The target is the nascent polypeptide-associated complex protein of Picrophilus torridus.

Target sequence: MNPREIRRMMAQMGIKSTEMSDVKQVIFKGKDKDYIIDNASVTMIEAQGQKTFQVLGNLREVKKEVEQYSEDDIKLVMEQAKVTREKAIEALKAANGEPAQAILNLTS

Starting minibinder sequence: SSSSDEEIIEELLELIKEQSELQKKEKGKTFVNVIPEKYQNPSEKVIERLVELAKENGIVNAAFHIMIFLLKDRDELLMKVLKKLKQ

The predicted pose of the binder on its target:
Amino acid sequence: MNPREIRRMMAQMGIKSTEMSDVKQVIFKGKDKDYIIDNASVTMIEAQGQKTFQVLGNLREVKKEVEQYSEDDIKLVMEQAKVTREKAIEALKAANGEPAQAILNLTS
Amino acid sequence: SSSSDEEIIEELLELIKEQSELQKKEKGKTFVNVIPEKYQNPSEKVIERLVELAKENGIVNAAFHIMIFLLKDRDELLMKVLKKLKQ
Repeated sequence: MNPREIRRMMAQMGIKSTEMSDVKQVIFKGKDKDYIIDNASVTMIEAQGQKTFQVLGNLREVKKEVEQYSEDDIKLVMEQAKVTREKAIEALKAANGEPAQAILNLTS
Repeated sequence: SSSSDEEIIEELLELIKEQSELQKKEKGKTFVNVIPEKYQNPSEKVIERLVELAKENGIVNAAFHIMIFLLKDRDELLMKVLKKLKQ
């Protein structure tokens, strides 16, 4: 059976299969961790009135670093010391989470 | 060998059952299924057994999606499987 005949039969059965060749990675973003598939092969299938994505690959987990400082404290350090978010977090870390000390360290 | 086939059959059947439950529960939604690489190219014997089990367990719709994916490079087997699942 040649490829044209297979595609015709699948179309008559209401089946559509689309390879998503430009997708190389799939990430499921979780609350406490991410689930990552590197070198993924992804195919979208429409059949039987339903649509699925079939992903071939091996899943790995990456635990997210939990933010230890409140958003208000981070913003206070950013505003008072005129630094980026990343710099404010670094200063809060060095100051054991105390924003006044973090600001002092960044401005002295 | 044959115990390896039995393990693959059991694991893929469970995957088909899980997709079937999602498809029944959330009609009209798009689903994502992850298939580990170790299941990417099952033997024809494994495929034929899975087709029988899918029919026995009433999970033919999910089996359609997974078989279309797994057999995309094996056209003659795919057509045999799709015809049998449609019966």

Every structure and binding effect described here is predicted; none has been measured.

In the binder, Ile68Gln + Lys83Leu is predicted to be highly unfavorable for binding. Ile68, in helix 3, rests against target Ile15 and Ile45, while Lys83, in helix 4, only grazes target Met9. A polar amide plausibly suits that hydrophobic patch poorly, but this design cannot be placed reliably on the target. The starting sequence remains the template for further swaps.

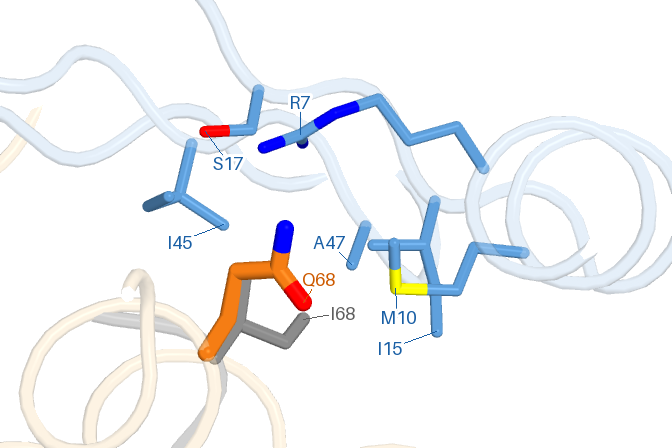
Ile68Gln near target Met10, Ile15 and Ile45, with the old side chain gray, the new one orange and target residues blue. The close-ups each come from a single predicted structure, whose polar contacts are dashed; only those that persist from model to model count as bonds in the text.

With His65Leu + Asp75Met, the modelled complex is far looser than with the template. His65, in helix 3, hydrogen-bonds to target Thr52 and the backbone of target Ala47; leucine can do neither and makes only glancing contact. Met75 adds target Met10 to the contacts of helix 4, apparently too little to compensate.

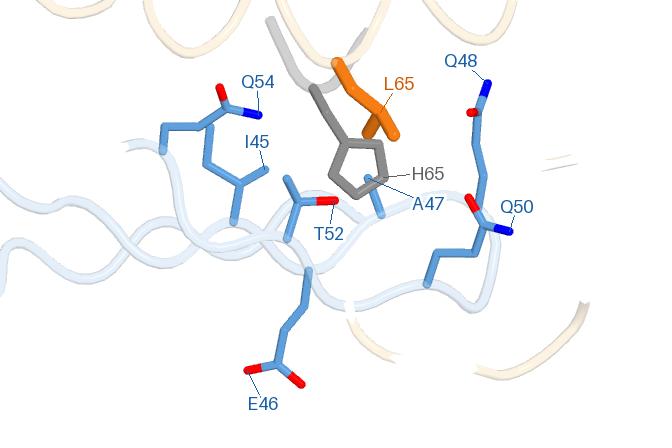
His65Leu among target Ile45, Ala47 and Thr52.

For His65Pro + Glu76Asp, predicted binding is down. Proline keeps only the contact with target Ile45, forfeits both hydrogen bonds and may strain the helix. Either acid at binder position 76 scarcely reaches target Met1.

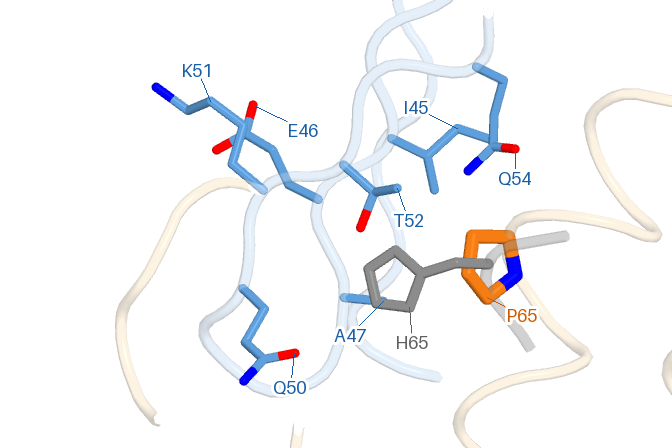
His65Pro beside target Ile45, Ala47 and Thr52.

The Glu37Lys + Phe69Glu design's computed grip on the target is tighter than before. Lys37, in the loop after the binder's strand, gives up a side-chain hydrogen bond to target Asn58 and gains one to the backbone of target Asn39. In helix 3, Glu69 keeps the ring's contacts with target Gln54 and Leu56 while bonding to the hydroxyls of target Ser41 and Thr43. Either swap could account for the gain, and both enter the template.

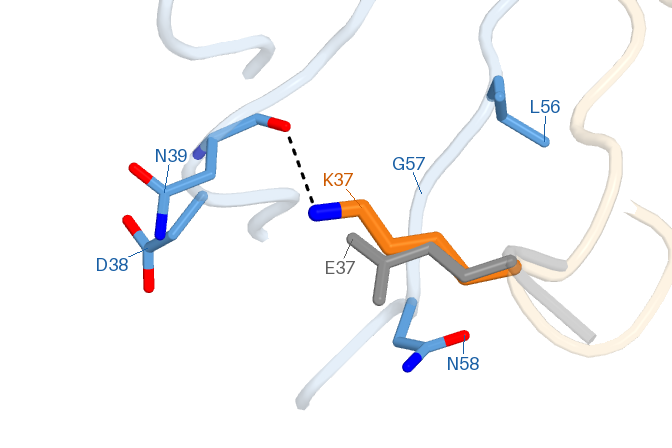
Glu37Lys near target Asn39, Gly57 and Asn58.

Phe31Gln slightly stabilizes the predicted complex. Both residues pair the binder's strand with target Lys51 and Phe53 through backbone hydrogen bonds, so the contacts do not explain the small gain. Gln31 is carried forward.

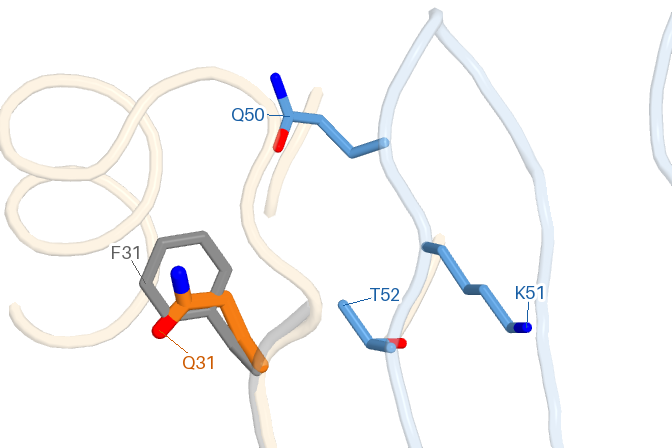
Phe31Gln alongside target Gln50, Lys51 and Thr52.

When Pro36Phe + Leu78Arg is introduced, expected binding worsens sharply. The new loop phenylalanine reaches target Leu59 and the helix 4 arginine reaches target Met10, yet binder Asn33 and Lys37 lose their hydrogen bonds to target Gln54 and Asn39. Removing a rigid proline may disturb the loop, though a charge beside methionine could also be costly.

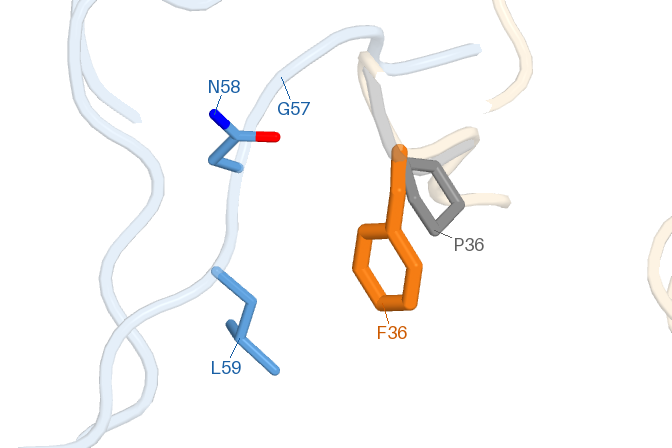
Pro36Phe beside target Gly57, Asn58 and Leu59.

Asn33Thr + Lys37Glu is computed to be unfavorable for binding. Threonine preserves the strand pairing but loses the asparagine's hydrogen bond and packing with target Gln54. Glu37 bonds to target Asn58 in place of Asn39, so the cost could lie at either site.

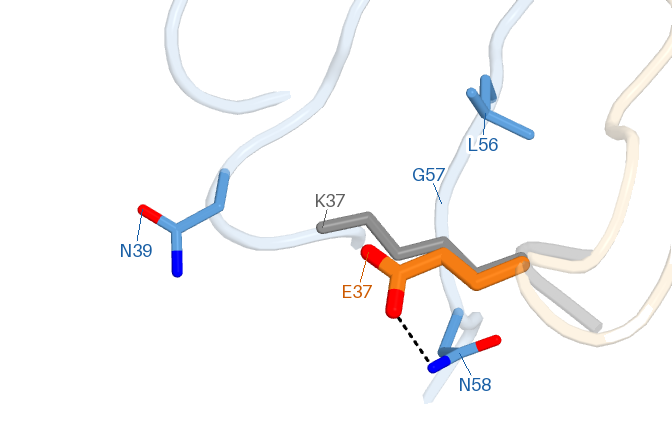
Lys37Glu near target Asn39 and Asn58.

The complex bearing Lys37Glu alone is predicted to be looser than the template's. This isolates a preference for lysine, probably because its ammonium group can donate a hydrogen bond to the backbone of target Asn39, which a carboxylate cannot.

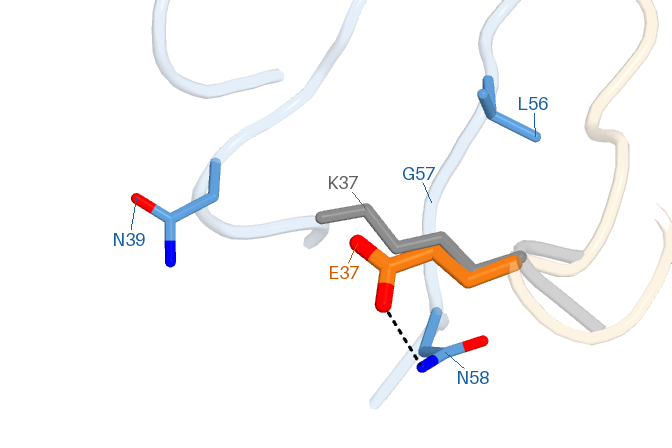
Lys37Glu with target Asn39, Leu56, Gly57 and Asn58.

The prediction for Glu69Phe + Asp75Val is that binding is down. Phenylalanine covers target Thr43, Gln54 and Leu56 but cannot bond to the two hydroxyls that glutamate engages. Val75 touches target Ile6 just as aspartate does, making position 69 the likelier cause.

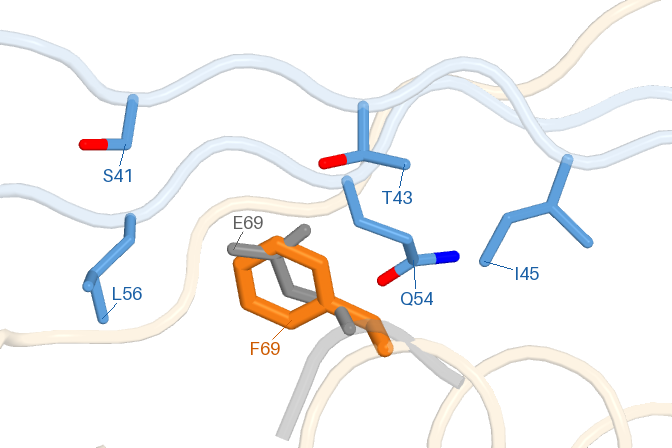
Glu69Phe facing target Ser41, Thr43 and Leu56.

The Glu76Ile design's modelled grip is about as tight as before. Both side chains sit at the fringe of the interface, brushing target Met1. New contacts from elsewhere in helix 4 to target Met13 bring no clear benefit, and the template keeps Glu76.

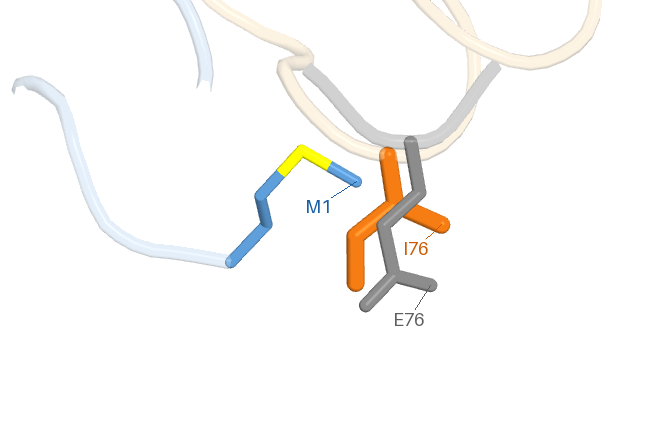
Glu76Ile near target Met1.

Gln31Pro + Asp75Val greatly destabilizes the computed complex. Proline has no backbone amide hydrogen to donate, and the strand loses its pairing with target Lys51 while retaining that with Phe53. Val75 again keeps contact with target Ile6, so the shortened pairing is the more plausible explanation.

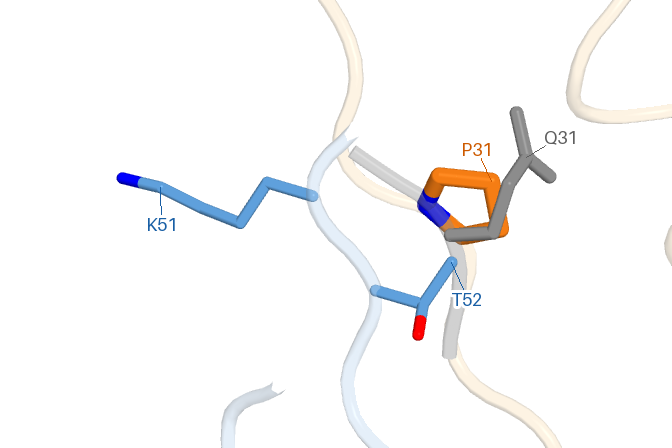
Gln31Pro beside target Lys51 and Thr52.

With Asn33Leu + Lys83Val, predicted binding worsens greatly. Leucine maintains the strand pairing and still lies against target Gln54, but cannot hydrogen-bond to its amide. Binder position 83 is marginal before and after, which suggests that the lost polar partner matters more.

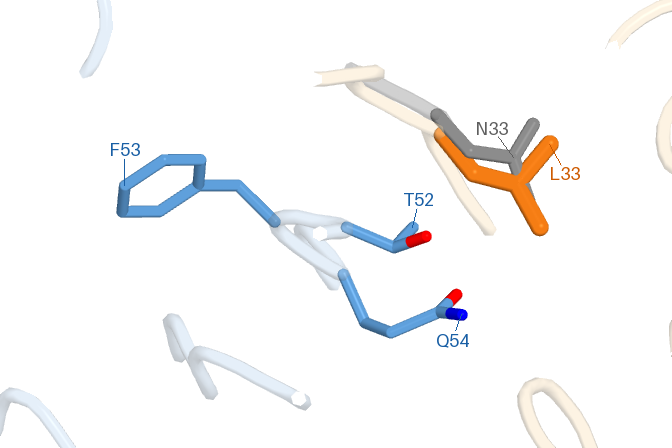
Asn33Leu alongside target Thr52, Phe53 and Gln54.

Gln31Phe + Lys37Glu is expected to be unfavorable for binding. The backbone bonds at binder position 31 survive, while position 37 again loses its link to target Asn39. The result agrees with the single swaps at both positions.

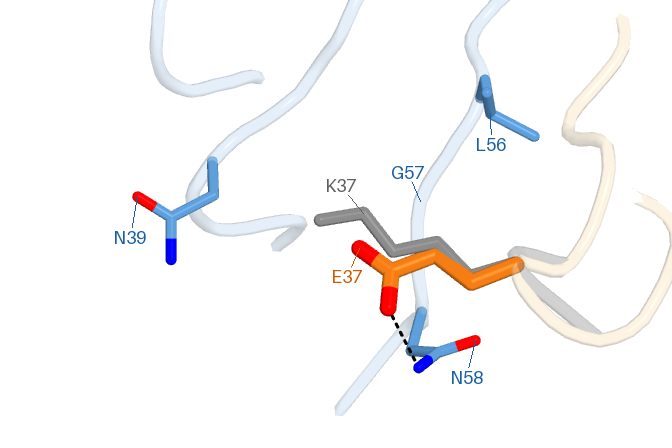
Lys37Glu by target Asn39, Gly57 and Asn58.

With Ile68His + Lys86Ile, the complex is modelled as far looser than with the template. Histidine retains contact with target Met10 but loses target Ile15 and Ile45, whereas binder position 86 meets target Met13 either way. This again suggests that a polar group is a poor substitute for the aliphatic Ile68.

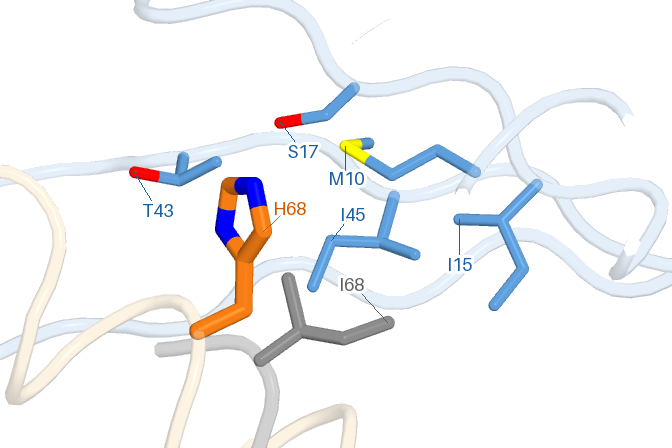
Ile68His among target Met10, Ile15 and Ile45.

For Gln31Phe + His65Pro, computed binding is down. The strand stays paired, but proline, though touching target Ile45 and Gln54, supplies no hydrogen bond to target Ala47 or Thr52. That loss probably adds to the small cost of restoring Phe31.

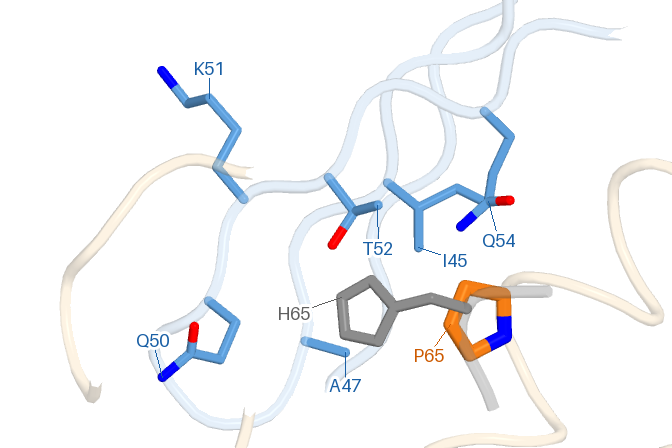
His65Pro near target Ile45, Ala47, Thr52 and Gln54.

The Phe64Tyr + His65Arg design's predicted grip is tighter than before. Arginine, long and rich in donors, bonds to the target backbone at Ile45, Ala47 and Gln50 and keeps the bond to target Thr52. Next to it in helix 3, Tyr64 stays on target Ile15 and exchanges target Gln48 for Ala47. The wider network plausibly outweighs a lost hydrogen bond between binder Asn33 and target Gln54, although neither swap is tested alone. Both join the template.

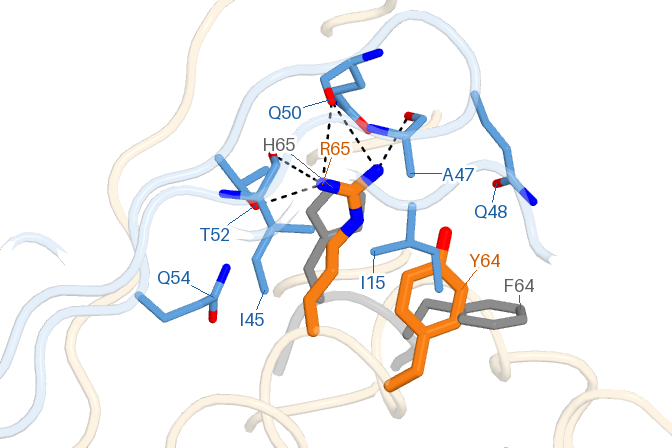
Phe64Tyr + His65Arg with target Ile15, Ile45, Ala47, Gln50 and Thr52.

Lys29Asn + Leu70Val destabilizes the modelled complex. Binder loop position 29 only skims target Lys51 in either form, and valine in helix 3 loses a faint touch on target Leu56. These contacts explain little; the effect may be indirect, since binder Asn33 and Arg65 both lose packing against target Gln54.

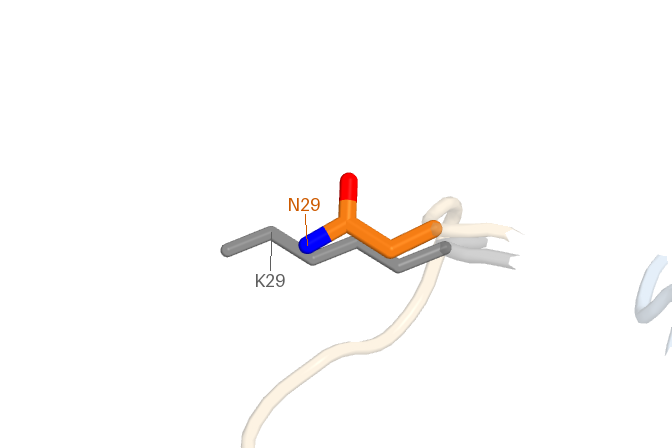
Lys29Asn, with no target residue close enough to be drawn.

When Lys37Glu is made in this template, expected binding worsens slightly. The bond to target Asn39 is once more traded for one to Asn58, so the preference for lysine persists, more weakly, alongside Tyr64 and Arg65.

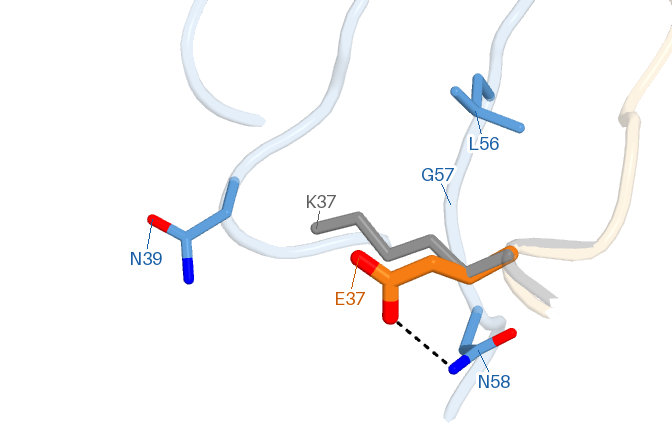
Lys37Glu next to target Asn39, Gly57 and Asn58.

Asn33Ala + Glu69Phe is predicted to be highly unfavorable for binding. Alanine keeps the strand paired but no longer reaches target Gln54. Phenylalanine contacts a broad stretch of the target's sheet yet loses the bonds to its Ser41 and Thr43, suggesting that coverage alone cannot replace polar complementarity here.

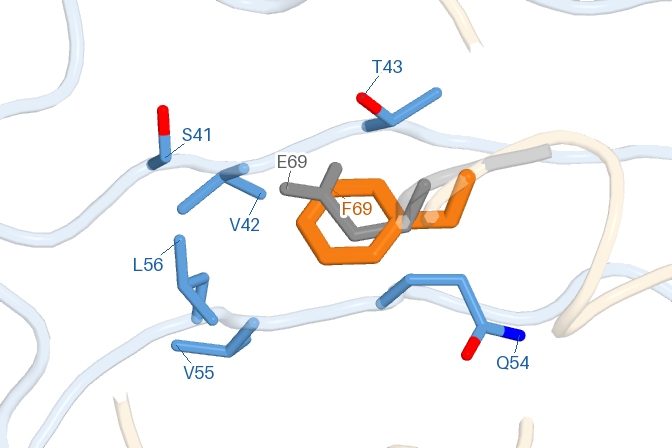
Glu69Phe over target Ser41, Thr43, Gln54 and Leu56.

The best design overall carries Phe31Gln + Glu37Lys + Phe64Tyr + His65Arg + Phe69Glu. It is predicted to bind far better than the starting binder, and its interface is modelled with confidence.

Final sequence: SSSSDEEIIEELLELIKEQSELQKKEKGKTQVNVIPKKYQNPSEKVIERLVELAKENGIVNAAYRIMIELLKDRDELLMKVLKKLKQ

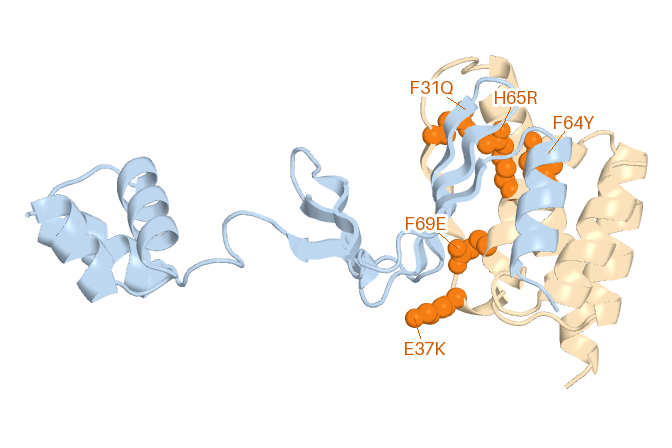
The final complex, with the target pale blue, the binder pale orange and side chains that differ from the start as orange spheres.

The predictions favor a binder whose strand, residues 31 to 35, pairs with the target backbone from Lys51 to Gly57, with binder Val32 and Val34 against target Phe28. Glutamine is slightly preferred to phenylalanine at 31, every design replacing Asn33 fares worse, and lysine is preferred to glutamate at 37. In helix 3, they favor tyrosine at 64 together with the hydrogen-bond donor arginine at 65, an aliphatic isoleucine at 68 for the patch around target Ile45, and glutamate at 69 for the hydroxyls of target Ser41 and Thr43. Helix 4 lies against the target's methionine-rich amino-terminal segment and tolerates isoleucine at the peripheral position 76.

The predictions disfavor designs with proline at 31 or 65, a polar residue at 68, or hydrophobic replacements for the hydrogen-bonding side chains at 33, 65 and 69. They also counsel caution with Pro36Phe + Leu78Arg and Lys29Asn + Leu70Val, although the original residues hardly meet the target. Because these warnings come from paired swaps, the share of each position remains an inference.